# Fitting a minibinder to an aromatic patch with a charged rim

How can a small protein cover exposed aromatic rings while accommodating the polar groups around them? This site on a DUF1836 domain-containing protein from Oscillospiraceae poses that problem. Phenylalanine, leucine and tyrosine offer surface to bury, while nearby glutamine, serine and charged side chains need water or a polar partner.

Target sequence: MEDLTELRQRLRTQRPVPWEQLPDFALYMDQVLSYMDRQVIRFDEDDGLTSAMVNNYTKSGLVPRAAGKKYNREHLAYLTAICVLKRVMSTRDMDLLIKQELQGERSVADGYAAFCESLDKALNITADEMELYLDESTLADAAIHFALLSYAAGVASNRYVSLLRQQQEAAGAETESRRKDRRKEKEKDEHA

Starting binder: MEELKREAEKVPEEERREFLRELREAKKRIRKFWREPLGMSEGLEEFLEDYEAEQYRKLLRSQ

In silico complex, binder last:
């Protein structure tokens, strides 16, 4: 009872810090891990970030490479989003979504703000619905209810990702075709 | 560090004053960050020394 009420309050109040409050100086790995351990909202203890994970993210291109082994504000924004999203989607899907959000030279700051806004909405919706299930007699019903909401939201999320991937693949094929056409037109013009 | 500071004396005085002001303010933010939210008690002075050296190197490279 009090545990569920406290969780509900945390869902309503605990948020990543806004972009302007992220440190404006670069951190080494040990400061990154310590900061992320305190900064990332964790509603259970399984969400720790490790140096191996950060190294894998930079090696795979999910997160930009560190400059001189230091991680700046943009890296922290990436890692904040990844620590939340990794619980519900693959690294490959996260990469697609993050790159889509940053296309057109959109700033990391703007993408981070949009992510935080979407997270805020999702957490508030969940906290609102928990109000119906604060009694110990509803534990099983609540667990099933939220599990099925997660399943349904996952089905929707996966379909949107799939359509985005198809759209990206189609755009890539069209761009390659147009590039070849421009090359051929240049050769024709040069002979003219 | 002393070599970096000596070389920085060759930077125009107005630019050097602004650099030193910004450096002091950044070090204050780092000290505050170390207390909250980082919550670490060790490594602060080593970090500040390294940070300061890097800022001096950036200043000198911009010349």
């Amino acid at each position: 009872m009090e545990d569920l009420t406290e969780l509900r309050q945390r869902l309503r109040t605990q948020r990543p810090v806004p972009w302007e409050q992220l440190p404006d100086f670069a951190l080494y790995m040990d400061q990154v891990l310590s900061y992320m351990d305190r900064q990332v909202i964790r509603f259970d203890e399984d969400d720790g970030l490790t140096s191996a994970m950060v190294n894998n993210y930079t090696k795979s291109g999910l997160v930009p490479r560190a400059a001189g082994k230091k991680y700046n504000r943009e890296h922290l924004a990436y890692l904040t989003a990844i620590c939340v999203l990794k619980r519900v989607m693959s690294t490959r899907d996260m990469d697609l979504l993050i790159k889509q959000e940053l296309q057109g030279e959109r700033s990391v700051a703007d993408g981070y703000a949009a992510f935080c806004e979407s997270l805020d909405k999702a957490l508030n919706i969940t906290a609102d619905e928990m109000e119906l299930y604060l009694d110990e007699s509803t534990l099983a019903d609540a667990a099933i209810h939220f599990a099925l909401l997660s399943y349904a939201a996952g089905v929707a999320s996966n379909r949107y990702v799939s359509l985005l991937r198809q759209q990206q693949e189609a755009a890539g094929a069209e761009t390659e075709s147009r590039r070849k056409d421009r090359r051929k037109e240049k050769e024709k013009d040069e002979h003219a | 560090m002393e070599e970096l500071k000596r070389e920085a004396e060759k930077v125009p005085e107005e630019e050097r004053r602004e650099f030193l002001r910004e450096l002091r303010e950044a070090k204050k933010r780092i000290r505050k960050f170390w207390r909250e939210p980082l919550g670490m008690s060790e490594g602060l002075e080593e970090f500040l020394e390294d940070y300061e050296a890097e800022q001096y190197r950036k200043l000198l490279r911009s010349q």

All structures and outcomes here are computed, so each shift in binding is a prediction rather than a measurement.

Target residues are always labelled as such; all others belong to the binder. At the start, binder helix 2 lies against target F25, Q31 and Y35, and helix 3 against target F25 and Y28. Salt bridges reach target D24 and K70. Each trial modifies the running best, initially the starting binder, and is compared with it.

## Trial 1

What do E46L and E54D, both in helix 3, do to the prediction?

Predicted binding is essentially unchanged, and neither change is kept. Position 46 makes no lasting contact as either residue. D54 forms a salt bridge with target K70, which E54 only grazes, but D50 stops resting against target Y28. The gain and loss may cancel.

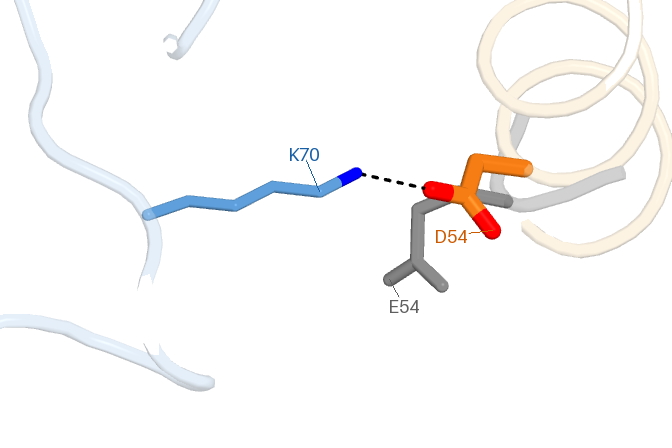
E54D beside target K70, with the old side chain gray, the new one orange and the target's residues blue. Dashes in these pictures mark polar contacts in a single prediction; only those that persist from model to model count as bonds in the text.

## Trial 2

How does the binder fare with R29H and W34Q in helix 2 and M40S in the following loop?

It ranks far lower, and the changes are dropped. Beforehand, R29 pairs with target D24, W34 lies against target Q31, and M40 skims target S34. The variant cannot be placed reliably, so its contacts are unknown. Losing both a positive charge and a broad ring is a plausible cause.

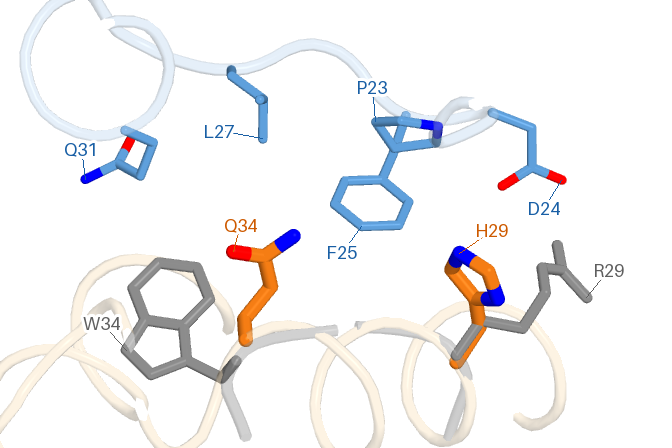
R29H and W34Q laid onto the earlier pose, with target P23, D24, F25, L27 and Q31.

## Trial 3

What if R29H comes with W34H and the loop change G39Y?

Predicted binding is sharply reduced, with no dependable pose, so the starting binder stays. Histidine is short and mostly neutral, probably a poor substitute for arginine opposite target D24. It also offers target Q31 less surface than tryptophan does. Replacing the glycine near target R38 may strain the loop as well.

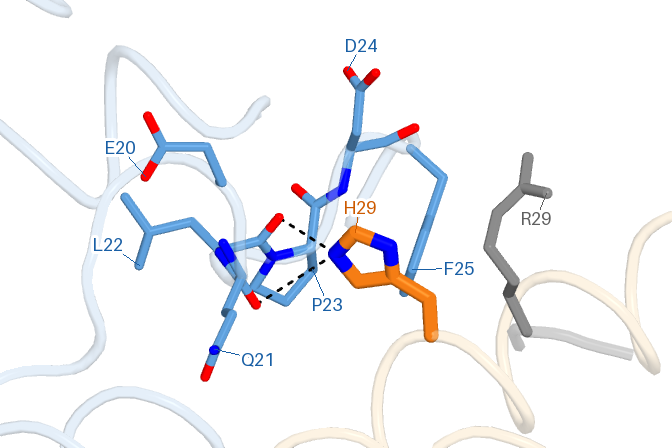
R29H near target P23, D24 and F25.

## Trial 4

What follows from pairing W34F with E46L?

The variant ranks about level and is not kept. F34 lies against target Q31 as tryptophan does, suggesting that one ring is enough here. L46 still finds no steady partner, and D50 again loses its packing against target Y28.

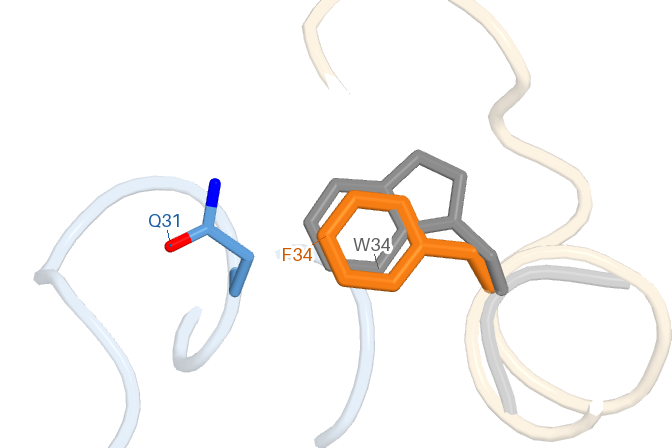
W34F beside target Q31.

## Trial 5

How do M40F in the loop and F47W in helix 3 affect the ranking?

They are predicted to impair binding severely and are discarded. M40 is peripheral, but F47 nestles among target F25, L27, Y28 and Q31. Tryptophan may be too bulky for that space, though there is no trustworthy pose to confirm it.

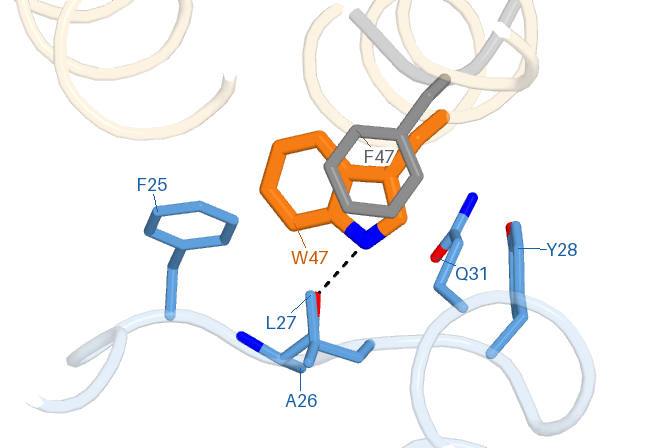
F47W among target F25, A26, L27, Y28 and Q31.

## Trial 6

Where does a variant with P37T in helix 2, M40E and E46L land?

It comes out ahead in the prediction and becomes the running best, carrying all three changes forward. Like proline, T37 touches target Y35 and hydrogen-bonds through its backbone to target R38. E40 only skims target S34, as methionine does, and L46 has no stable contact. These contacts do not explain the gain.

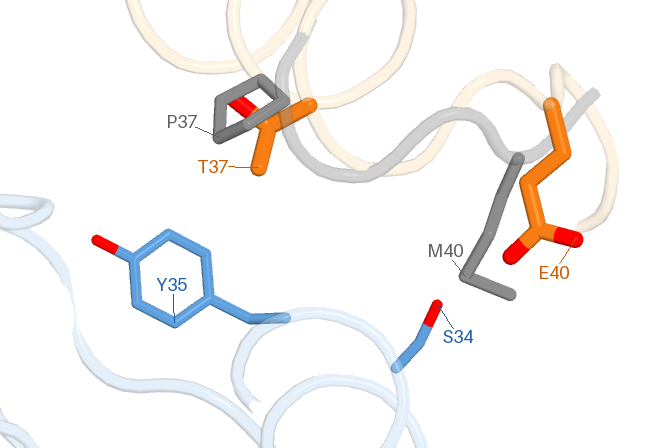
P37T and M40E near target S34 and Y35.

## Trial 7

What is the effect of F33M and L38K in helix 2, together with F47D?

The predicted effect is strongly negative, and nothing is kept. In the running best, F33 contacts target P23, F25, L27 and Y35, L38 covers target S34 and Y35, and F47 covers target F25, L27 and Y28. The variant has no reliable placement. Burying charges in this largely nonpolar core would probably be costly, and K38 could also repel target R38.

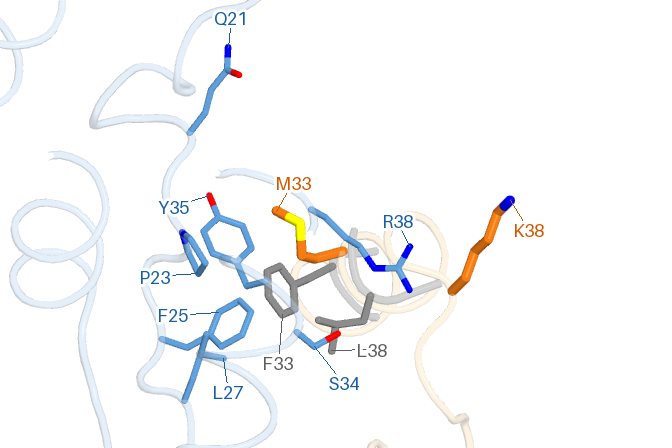
F33M and L38K laid onto the earlier pose, with target P23, F25, L27, S34, Y35 and R38.

## Trial 8

How do R29S, E40Y and F47V compare with the running best?

They rank much lower, leave the pose uncertain and are set aside. Serine cannot reproduce the salt bridge to target D24, tyrosine adds bulk near target S34, and valine offers less surface to target F25, L27 and Y28. This trial cannot apportion the blame.

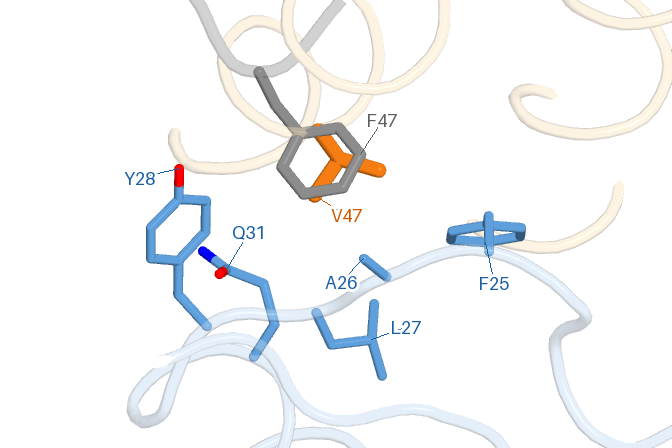
F47V with target F25, A26, L27, Y28 and Q31.

## Trial 9

What happens with I30M in helix 2, L38E and F47Y?

The variant falls far behind in the prediction and is dropped. I30 and F47 both contact target F25 beforehand, and the new contacts cannot be established. One suspect is E38, which puts a carboxylate where leucine lies against target S34 and Y35.

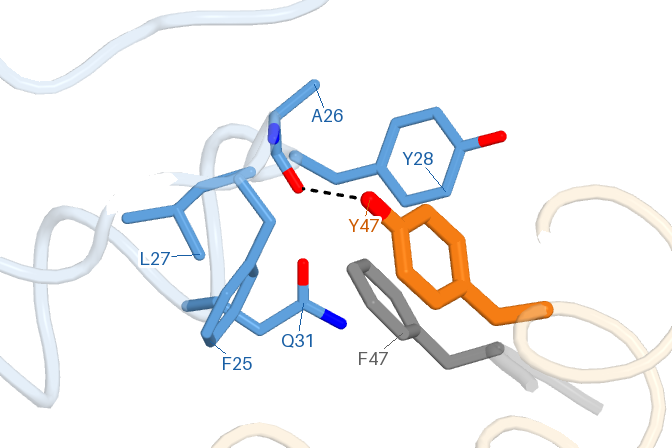
F47Y with target F25, A26, L27, Y28 and Q31.

## Trial 10

What does the prediction make of T37Y, F47H and D50W?

Predicted binding is greatly reduced, so the running best stands. Large rings replace T37 against target Y35 and D50 at the edge of target Y28, while position 47 becomes more polar. Crowding and poorer nonpolar packing are both possible, but no convincing complex emerges.

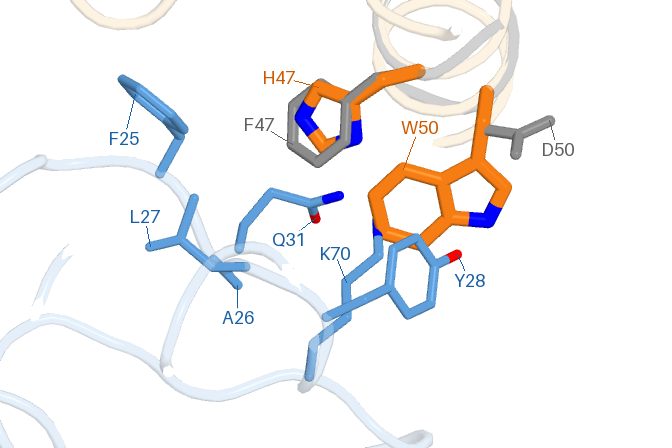
F47H and D50W laid onto the earlier pose, with target F25, L27, Y28, Q31 and K70.

## Trial 11

How does the combination I30V, W34F and F47V perform?

It is predicted to improve binding, and all three changes join the running best. V30 keeps the contact with target F25, and F34 the one with target Q31. V47 still meets target F25 and Y28 but no longer target L27.

Elsewhere, the E42 backbone gains a hydrogen bond to target Q31, L46 reaches target Y28, and D50 settles against target K70, although R29 loses its salt bridge. Smaller nonpolar side chains may let the binder seat differently. Because F47V also appears in trial 8, its effect there probably depends on the accompanying residues.

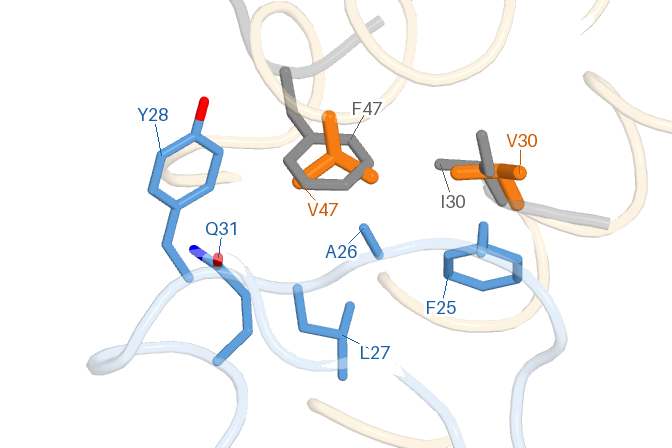
F47V and I30V with target F25, A26, L27, Y28 and Q31.

## Trial 12

What comes of F34Q and V47A?

The variant ranks far lower and is not kept. Its pose is unresolved, but it gives up the ring against target Q31 and most of the side chain that meets target F25 and Y28. Too little nonpolar surface may remain.

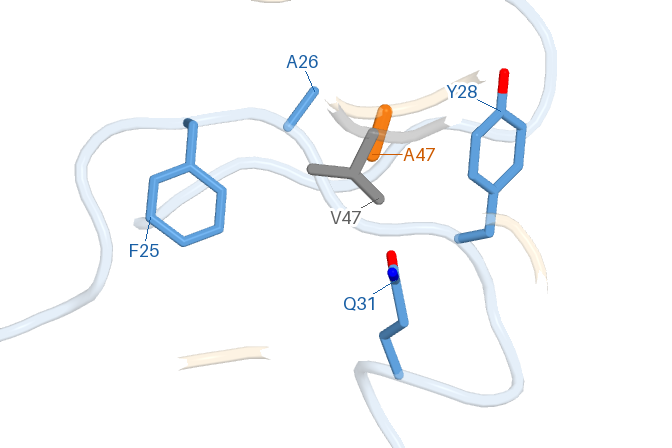
V47A near target F25, A26, Y28 and Q31.

## Trial 13

What is predicted for the loop change E42D with L46E and V47Y?

The predicted effect is negative, and the changes are dropped. Y47 keeps contact with target F25 and Y28 and adds a hydrogen bond to the backbone of target A26, while R29 regains its salt bridge. However, D42 loses the backbone bond to target Q31, and E46 leaves target Y28. Also lost are the T37 backbone bond to target R38 and the packing of D50 against target K70 and Y51 against target F25. The larger ring may shift the binder at its neighbours' expense.

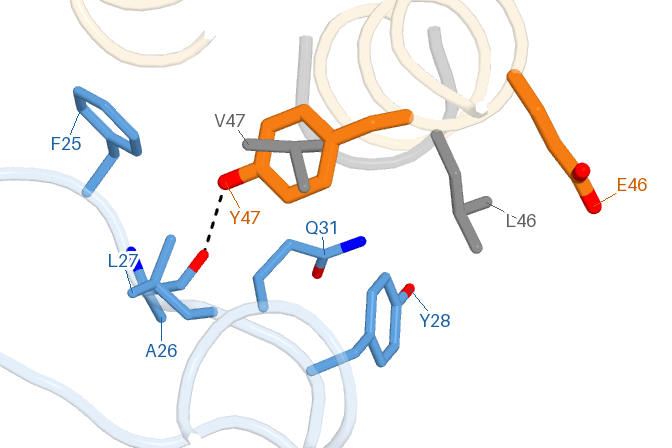
V47Y and L46E with target F25, A26, L27, Y28 and Q31.

## Trial 14

Where do R29Q, G43S and L46I leave the design?

It comes out far behind in the prediction, without a credible pose, and is discarded. R29 only brushes target D24, as the loop's G43 does target Q31, so those contacts explain little. The loop may need glycine's flexibility, or isoleucine may fit against target Y28 less well than leucine.

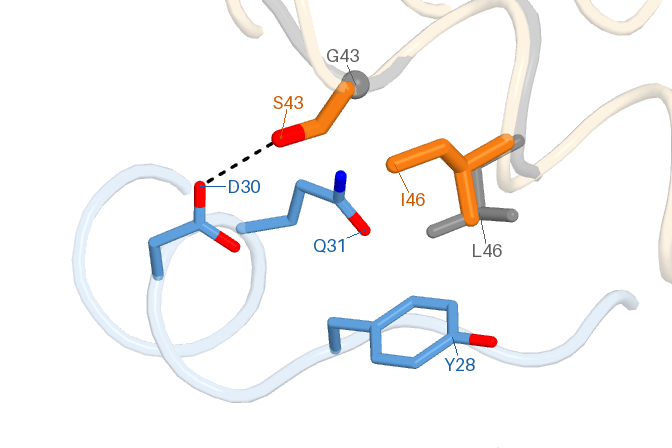
L46I and G43S near target Y28, D30 and Q31.

## Trial 15

How does the binder respond to V30L, T37K and L38V, all in helix 2?

Predicted binding drops steeply, and none is kept. Beforehand, V30 meets target F25, T37 meets target Y35 and Q39, and L38 spans target Q31, S34 and Y35. The new arrangement is uncertain, but valine may lack leucine's reach, and lysine brings a like charge near target R38.

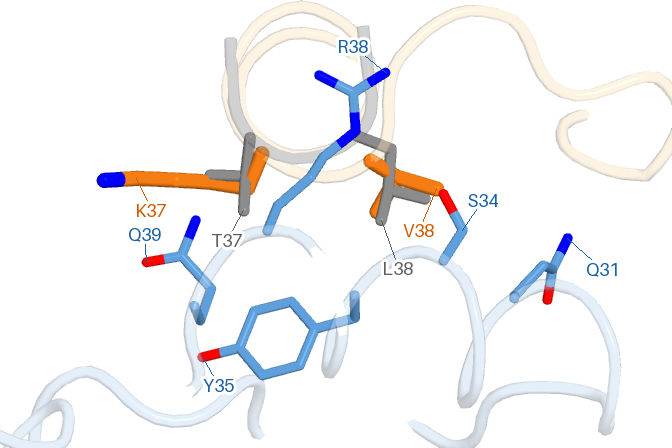
L38V and T37K with target Q31, S34, Y35, R38 and Q39.

## Trial 16

What do A26G in helix 2 and D50N in helix 3 bring?

Predicted binding is improved, and both enter the running best. Position 26 has no steady contact before or after. N50 still lies against target Y28 and K70, but trades aspartate's hydrogen bond to the tyrosine and salt bridge to the lysine for a hydrogen bond to the lysine. E54 now pairs with target K70, R29 pairs again with target D24, and V47 reaches target Q31. A neutral amide may free the lysine for E54, though A26G could also contribute.

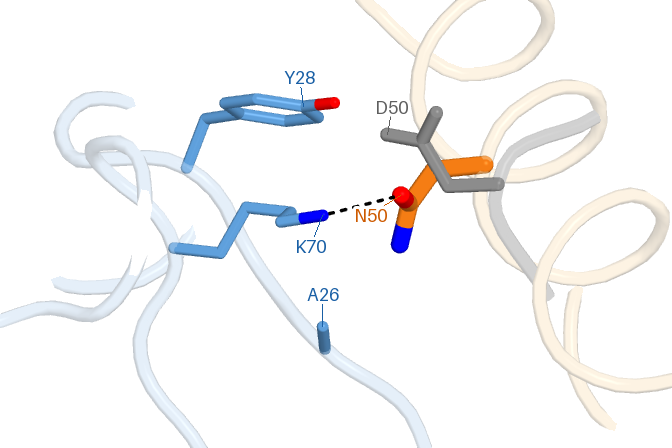
D50N with target A26, Y28 and K70.

## Trial 17

How do F34Y, L38Y and the helix 3 change Y51H rank?

They rank much lower and are dropped. No pose is dependable, but Y34 adds a hydroxyl near target Q31, Y38 may crowd target S34 and Y35, and H51 offers target F25 a smaller, more polar ring.

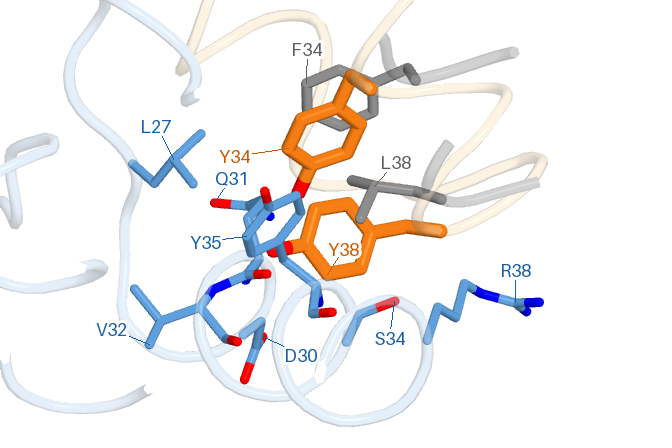
L38Y and F34Y laid onto the earlier pose, with target L27, Q31, S34, Y35 and R38.

## Trial 18

What results from V30I, E40M and L46Q?

The prediction hardly moves, and the running best stays. I30 keeps the contact with target F25, and Q46 the one with target Y28. M40 gives up glutamate's hydrogen bond to target S34 for glancing contacts with target D30, Q31 and S34. These positions appear to allow some variety.

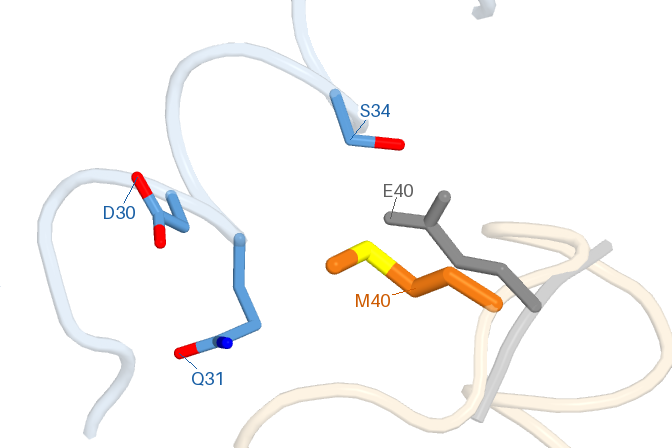
E40M near target D30, Q31 and S34.

## What this target wants from a binder

The overall best is the design from trial 16, which carries A26G, I30V, W34F, P37T, M40E, E46L, F47V and D50N. It ranks far higher than the start, and its interface is predicted with confidence.

Final binder: MEELKREAEKVPEEERREFLRELREGKKRVRKFFRETLGESEGLELVLENYEAEQYRKLLRSQ

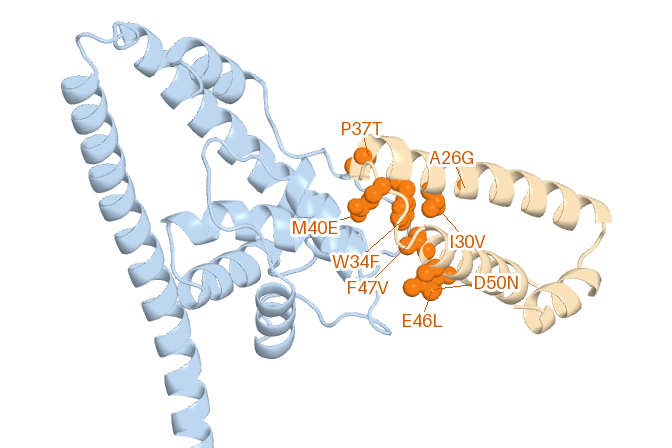
The final complex, with the target pale blue, the binder pale orange and side chains that differ from the start as orange spheres.

The predictions favor a nonpolar core of carefully matched sizes. F33 covers target P23, F25, L27 and Y35, while L38 spans target Q31, S34 and Y35 and offers its backbone to target R38. Valine or isoleucine at 30 joins Y51 against target F25, and phenylalanine or tryptophan at 34 suits target Q31. Valine is favored at 47 when accompanied by V30 and F34, with leucine or glutamine at 46 against target Y28.

At the rim, they favor polar partners: R29 for target D24, N50 and E54 for target K70, and the E42 backbone for target Q31. A compact T37 fits beside target Y35 and Q39, while the bond from E40 to target S34 seems dispensable.

The predictions discourage replacing R29 or L38, putting a more polar residue at 34, or making 47 charged, polar, tiny or as large as tryptophan. Each such change comes with others, so these warnings are patterns across variants rather than isolated effects.